User: The target is the PadR N-terminal domain-containing transcription regulator from the TACK group, and the design is an 83-residue minibinder.

Target: MFYHHERHFDCHYRRRGPGHSIMPVRGLLHLAILKIVKEGPTYGSEIQRILKERFSIDVPRAIIYSLLQRLEGHGLLVSTWDTSGRGPARRVYRITEEGEDYLKDALEKLSQVRDMIDRLTSS

Starting design: SLEEIFEEFLRELEKIAKKYPPGSKKFKKEVAKLLMKFLREASKVLSKSGSIEDQQEFLNQLDDISKIISKYLKEGEEEEESQ

Folding the sequences together gives this model.
Amino acid sequence: MFYHHERHFDCHYRRRGPGHSIMPVRGLLHLAILKIVKEGPTYGSEIQRILKERFSIDVPRAIIYSLLQRLEGHGLLVSTWDTSGRGPARRVYRITEEGEDYLKDALEKLSQVRDMIDRLTSS
Amino acid sequence: SLEEIFEEFLRELEKIAKKYPPGSKKFKKEVAKLLMKFLREASKVLSKSGSIEDQQEFLNQLDDISKIISKYLKEGEEEEESQ
């Protein structure tokens, strides 16, 4: 069945039928990362863990770090080195005010599309 | 490209609107199919690009699509009320 069913209009987490979803979840991975970092300062390995455990998204660290660099380059995140732990220094990411505004606007747009799909599929 | 996919979406939406009364059951079914096709095709482009600029353009296209479809659905509701 090629009919697309979506319970929450959060494109990163949508599934369709049995098996792997190829829909825009991966294309909007940056929004999932922003949402994770908004919940609290975190580092790349923690973001990878949360994506895998909470969203069933298994993404190589290289991809996550590339996205983090791009998000920071656009002013949506900032990072500092954390040397307080016992292991090697880790780069901790925090969301900026601009990042929060971007995320809010993006989620509103996705919510409007979710509502649209609901209107189209409610006979 | 996202631009090509969006332009095709708009062309196909106009055809559906000329063929079926806006807001009708058939109109809604065909538009839902079209929207699903757009999302699938856009996902492929975004997966290859990875750029923030392309992701932002996609979100802007979704906003435009939502507004355009909403206008058609409102038009259909007004016709039903005027019966």

How does it sit?

Reply: Structures and binding outcomes here are a model's predictions, not measurements. The binder's second helix lies against target Met23, Pro24, Gly27, Ile117 and Leu120. Its third runs from target His30 and His74, past Tyr102, to Arg119. In each round, edited residues are the binder's and their partners are the target's. The starting design is the first reference.

User: Glu53 hydrogen-bonds to target His74, Phe58 rests on Leu28, and Asn60 hydrogen-bonds to Lys109. Predict the consequence of E53S, F58K and N60S.

Reply: Probably much weaker engagement. No reliable pose emerges, so the new contacts are unknown. Putting a charge against a leucine while shortening hydrogen-bonding side chains could explain it.

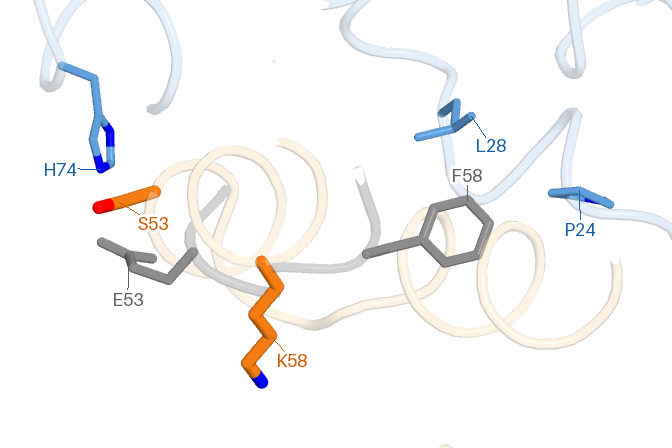
F58K and E53S laid onto the earlier pose near target Pro24, Leu28 and His74, with old side chains gray, new ones orange and target residues blue. Only one of the repeated predictions is pictured each time, with dashes for its possible hydrogen bonds; the text goes by what most predictions agree on, which may be fewer bonds.

User: Gly23 has no lasting contact, Gln55 hydrogen-bonds to target His30 and the Gly27 backbone, and Leu59 meets Ala106 and Leu110. Is G23A with Q55E and L59F an upgrade?

Reply: Yes, a predicted upgrade, and the new reference. Glu55 hydrogen-bonds to target His30 and Tyr102, while Phe59 adds Leu28, Leu31 and Lys109 to its partners. Ala23 stays clear. The ring plausibly fills a hydrophobic hollow better, though no edit is isolated.

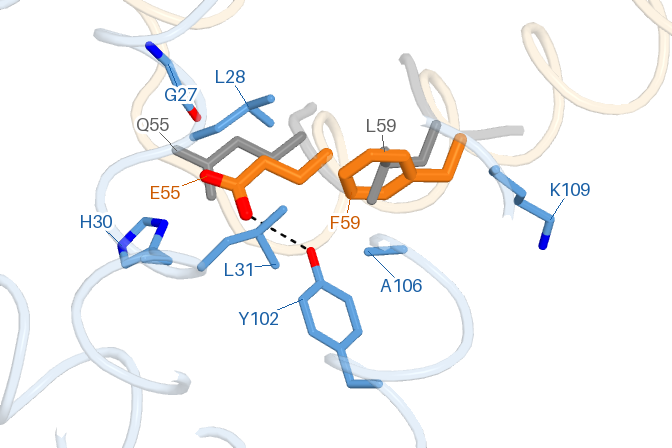
L59F and Q55E near target Leu28, His30, Leu31, Tyr102 and Ala106.

User: Ser47 grazes target Arg26 and Gly27, Gly50's backbone hydrogen-bonds to Arg70, and Ser66 skims Gln112, Val113 and Met116. How does binding shift with S47A, G50L and S66L?

Reply: It shifts upward in the prediction, and this becomes the reference. Ala47 settles against target Arg26, Leu50 keeps the backbone bond and reaches Leu29 and Leu67, and Leu66 presses on the residues serine only skims. Together they likely bury more nonpolar surface.

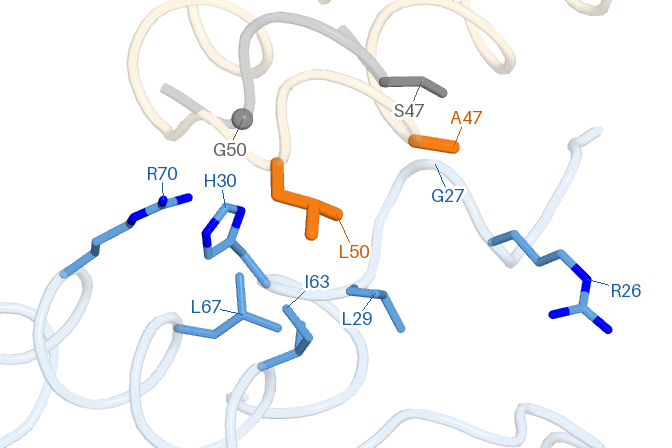
G50L and S47A near target Arg26, Leu29, Leu67 and Arg70.

User: Leu46 touches target Gly27, and Ser51 brushes His30 and Arg70. Glu55 now lies against Leu28, Leu31 and Tyr102, hydrogen-bonding to the tyrosine. Characterise the outcome of L46W, S51W and E55V.

Reply: Severely impaired binding is predicted. Trp46 covers target Gly27 and Leu28, Trp51 meets Arg70 and His74, and Val55 touches only His30. Unedited binder residues lose contacts too, so the bulky rings may be displacing the helices.

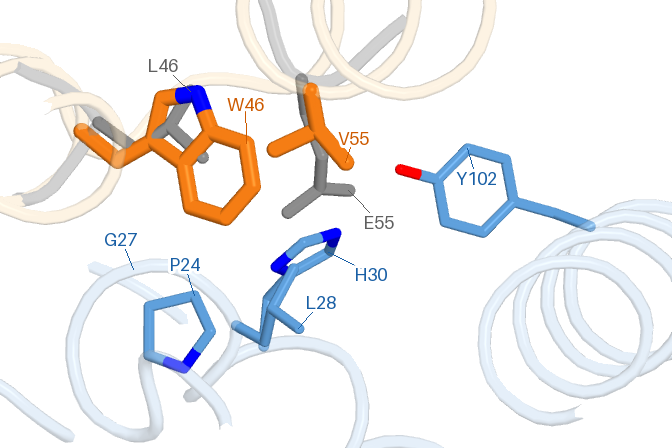
E55V and L46W near target Gly27, Leu28, His30 and Tyr102, with the old binder laid onto the new pose.

User: Ala32 touches target Leu120, Leu35 touches Ile117, and Leu50 lies on Leu29 and Leu67. Would swapping the reference for A32G, L35F and L50Q improve our hit?

Reply: No, the predicted change is lateral, so the reference stays. Gly32 nearly loses target Leu120, Phe35 adds Val113 and Met116, and Gln50 trades Leu29 for a hydrogen bond to the Arg26 backbone. Gains and losses may cancel.

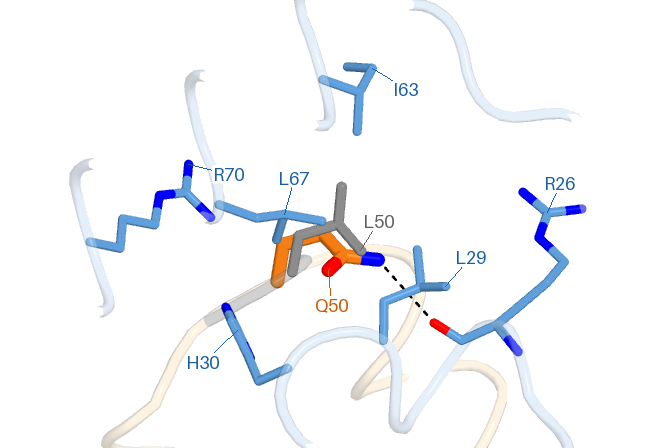
L50Q near target Arg26, Leu29, Leu67 and Arg70.

User: Leu50 covers target Leu29 and Leu67, Glu55 bonds to Tyr102, and Leu66 lies on Gln112, Val113 and Met116. What do you predict for L50V, E55N and L66E?

Reply: Probably far weaker engagement. Val50 loses target Leu29, and Asn55 and Glu66 make only glancing contact. Shorter side chains seem to fall short, and a carboxylate likely suits the Val113 and Met116 patch poorly.

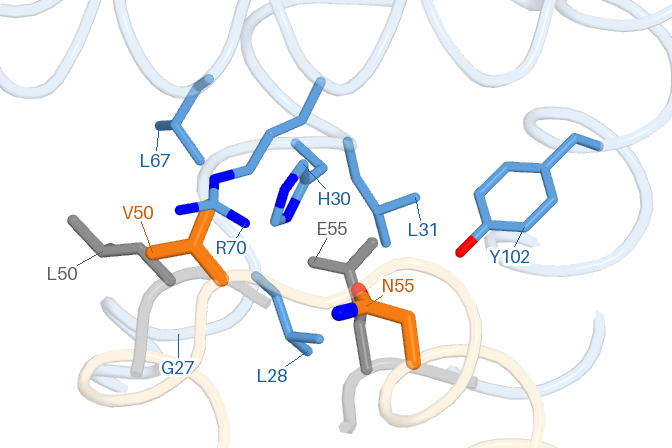
E55N and L50V near target His30, Leu67, Arg70 and Tyr102.

User: With Leu50 and Leu66 placed as before, and Glu53 bonded to target His74, is L50V with E53D and L66R an upgrade?

Reply: No, a large predicted downgrade. Val50 again misses target Leu29, Asp53 hardly reaches His74, and Arg66 hydrogen-bonds to Gln112 but leaves Val113 and Met116. Either charge at 66 gives up hydrophobic packing, although both come with L50V, so the cause is uncertain.

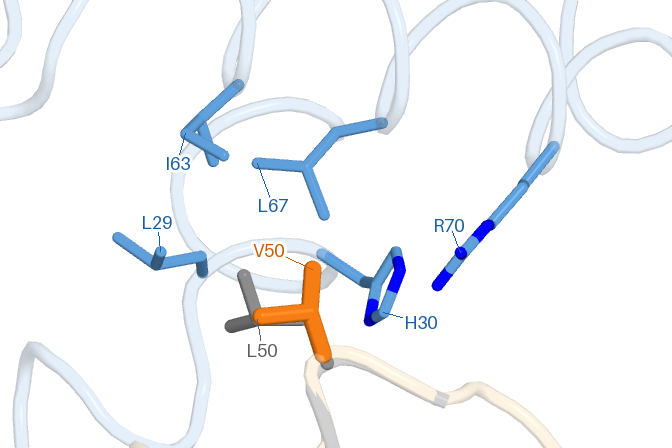
L50V near target Leu29, Leu67 and Arg70.

User: Glu55 and Gln56 both contact target Tyr102, and Phe58 rests on Leu28. Does binding shift with E55I, Q56N and F58L?

Reply: It isn't predicted to shift, and the reference holds. Ile55 touches target His30, Asn56 hydrogen-bonds to Tyr102, and Leu58 meets Met23. Asn56 may replace the bond lost at 55, and position 58 apparently needn't be aromatic.

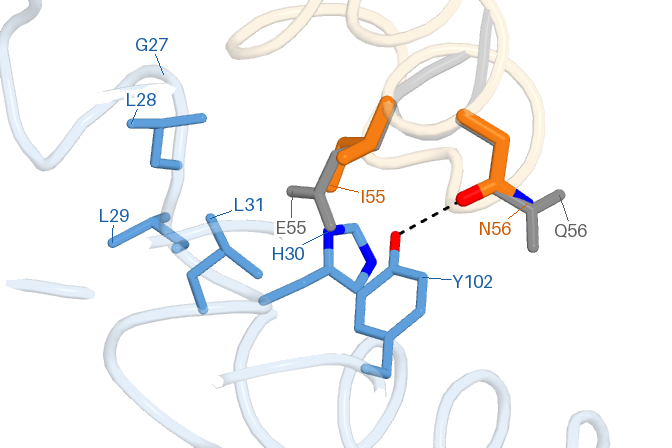
E55I and Q56N near target Leu28, His30 and Tyr102.

User: Glu30 has no stable partner, Leu46 touches target Gly27, and Gln56 leans on Tyr102. How would you characterise E30H, L46M and Q56M?

Reply: Improved binding is predicted, making this the reference. Met46 spans target Gly27 and Leu28, and Met56 stays on Tyr102, joined by binder Ile52. The binder's His30 finds no partner. Flexible methionines may fit these surfaces better, even though binder Leu50 loses target Leu67 and binder Phe59 loses target Leu31.

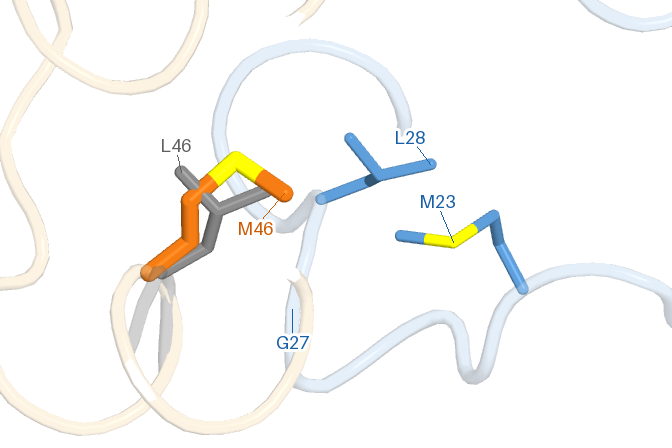
L46M near target Met23, Gly27 and Leu28.

User: Ser43 sits on target Met23 and Pro24, while Val45 and Ile68 lack regular contacts. Would switching to S43G, V45A and I68L improve our hit?

Reply: No, it's modelled as a lateral move, and we keep the reference. Gly43 only brushes target Met23 and Gly27, and Ala45 and Leu68 remain off the interface. Binder Met46 picks up target Met23, perhaps compensating.

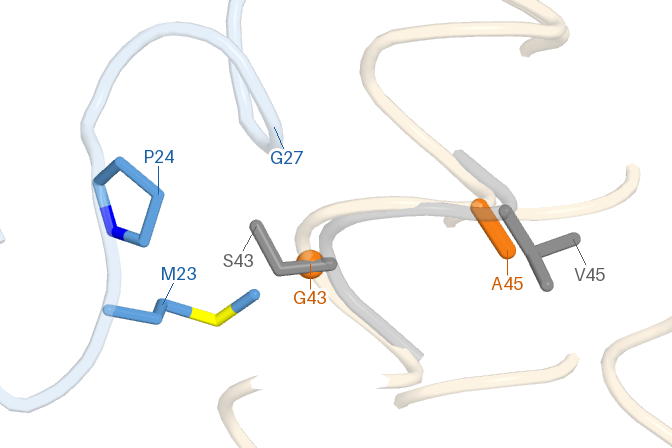
S43G and V45A near target Met23, Pro24 and Gly27.

User: Ala32 touches target Leu120, Leu35 touches Ile117, and Glu77 forms a salt bridge with Arg119. Predict the effect of A32R, L35Y and E77R.

Reply: Probably weaker engagement. Arg32 hydrogen-bonds to the target's Leu120 backbone and Tyr35 spreads from Val113 to Leu120, but Arg77 puts a positive charge beside Arg119. That repulsion may outweigh the added contacts.

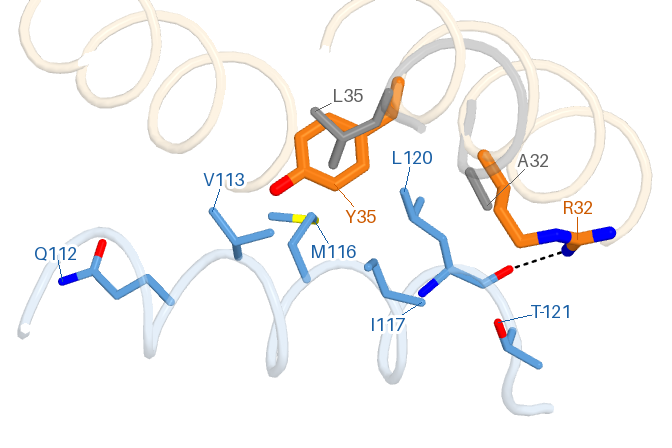
L35Y and A32R near target Val113, Met116, Ile117 and Leu120.

User: Lys28 lies on target Leu120, Lys29 grazes it, and Leu35 meets Ile117. Is K28Y with K29Q and L35V an upgrade?

Reply: No, more of a sidegrade in the model, leaving the reference in place. Tyr28 and Gln29 meet target Leu120 much as the lysines do, and Val35 touches Met116 and Ile117. This end of the helix seems tolerant of different shapes.

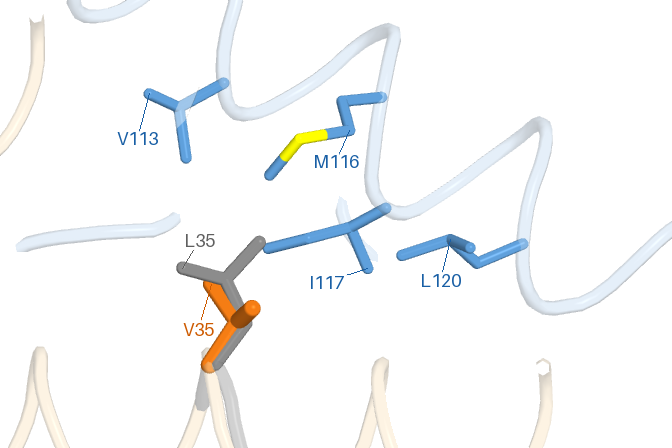
L35V near target Val113, Met116 and Ile117.

User: Ile52 nestles among target His30, His74 and Tyr102, Glu53 bonds to His74, and Leu73 lies on Arg119 and Leu120. Which way, if any, does binding shift with I52T, E53H and L73E?

Reply: Downward, the model predicts. Thr52 hydrogen-bonds to target His30 but loses Tyr102, and His53 has no lasting partner. Glu73 pairs with target Arg119 while binder Glu77 loses that bridge, so packing is probably sacrificed for no net gain in charge pairing.

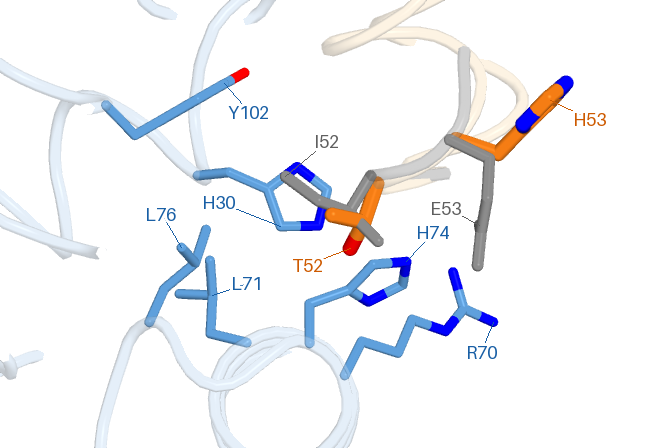
I52T and E53H near target His30, His74 and Tyr102.

User: Glu55 hydrogen-bonds to target Tyr102 and the Leu31 backbone, Leu62 touches Val113, and Glu77 pairs with Arg119. Characterise E55Q, L62K and E77D.

Reply: Predicted binding is heavily impaired. Gln55 keeps only target His30, and Asp77 loses Arg119. Lys62 still touches Val113 and hydrogen-bonds to Gln112 and the Lys109 backbone, but burying its charge may be costly, on top of the lost polar anchors.

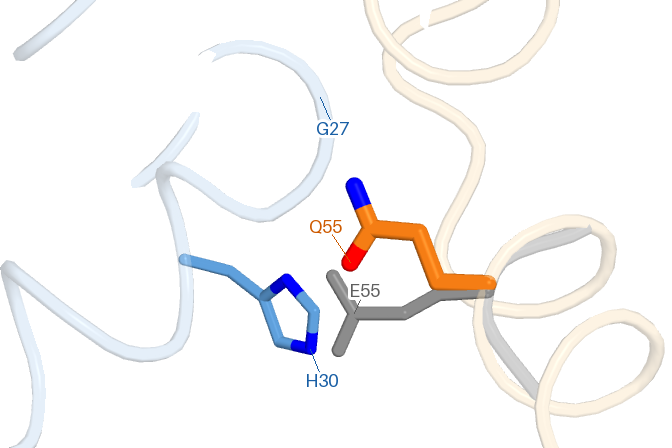
E55Q near target Gly27 and His30, with the old binder laid onto the new pose.

User: Leu35 meets target Ile117, Glu55 bonds to Tyr102 and the Leu31 backbone, and Phe59 contacts Leu28, Ala106, Lys109 and Leu110. Would adopting L35F, E55I and F59I improve our hit?

Reply: No, a major setback is expected. Phe35 adds target Val113 and Met116, Ile55 touches Gly27 and His30, and Ile59 loses Leu28 and Leu110. L35F and E55I each appear in earlier neutral rounds, which casts suspicion on F59I, although Ile55 also lacks Asn56's possible help here.

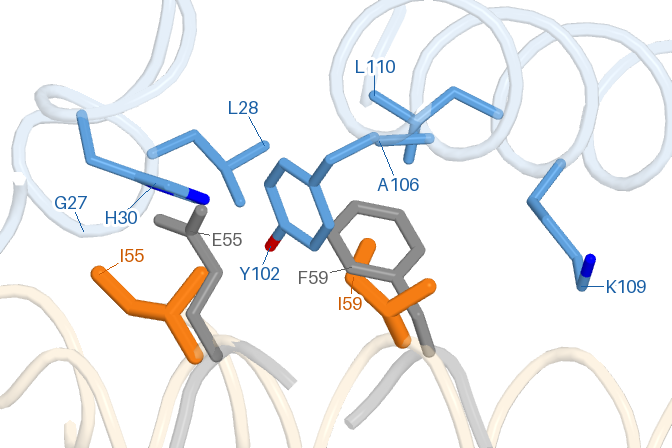
E55I and F59I near target Leu28, His30, Tyr102 and Leu110.

User: Leu39 touches target Ile22, Met23 and Val113, Ile52 sits among His30, His74 and Tyr102, and Glu55 bonds to Tyr102 and the Leu31 backbone. What do you predict for L39F, I52F and E55D?

Reply: Probably much weaker engagement. Phe39 moves to target Pro24, Leu28 and Leu110, Phe52 trades His30 for Leu76, and Asp55 reaches only His30. Binder Glu53, Met56 and Phe58 also lose contacts, suggesting that the larger rings and shorter acid disturb the fit.

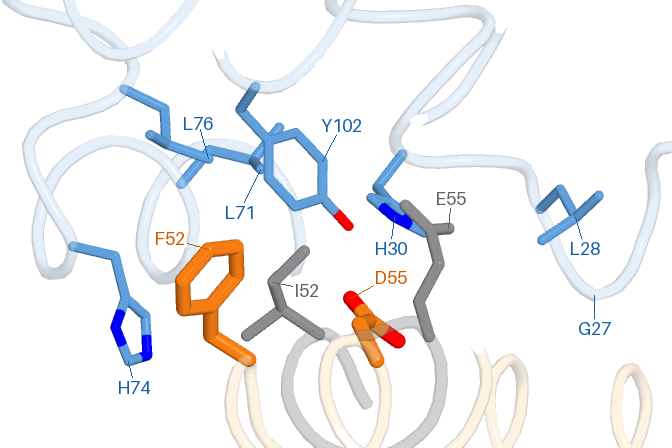
I52F and E55D near target His30, His74, Leu76 and Tyr102.

User: Which design comes out best, and what does this target want?

Reply: The ninth round's design, which has a confidently modelled interface and is predicted to bind far better than the start. It carries G23A, E30H, L46M, S47A, G50L, Q55E, Q56M, L59F and S66L.

Final design: SLEEIFEEFLRELEKIAKKYPPASKKFKKHVAKLLMKFLREASKVMAKSLSIEDEMEFFNQLDDILKIISKYLKEGEEEEESQ

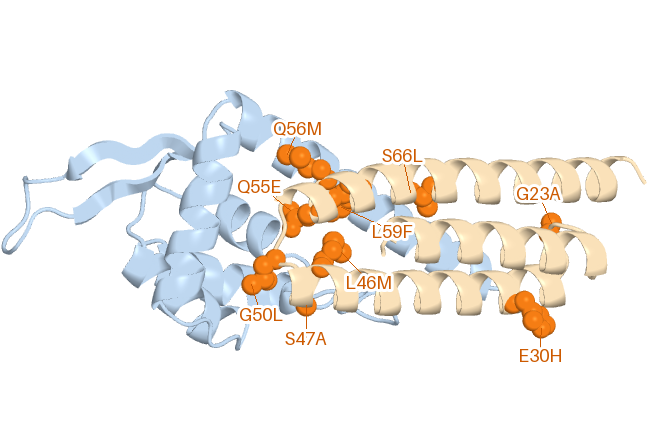
The final complex, with the target pale blue, the binder pale orange and side chains that differ from the start as orange spheres.

Because the edits come in groups, individual preferences are inferences. The predictions favor a hydrophobic core on the binder: Phe59 against target Leu28, Ala106 and Leu110, Leu62 and Leu66 along target Val113 and Met116, and a nonpolar residue at 58. Around it, they favor Met46 over target Gly27 and Leu28, Ala47 beside Arg26, and Ile52 and Met56 at target Tyr102. Binder position 50 accepts leucine or glutamine, while 28 and 35 look permissive.

For polar contacts, they favor long acids: binder Glu53 to target His74, Glu77 to Arg119, and Glu55 to Tyr102, though Ile55 is tolerated alongside Asn56 and Leu58. They disfavor charges at binder positions 58, 62 and 66, a positive residue facing target Arg119, shortened acids, valine at 50, and large rings at 39, 46, 51 and 52.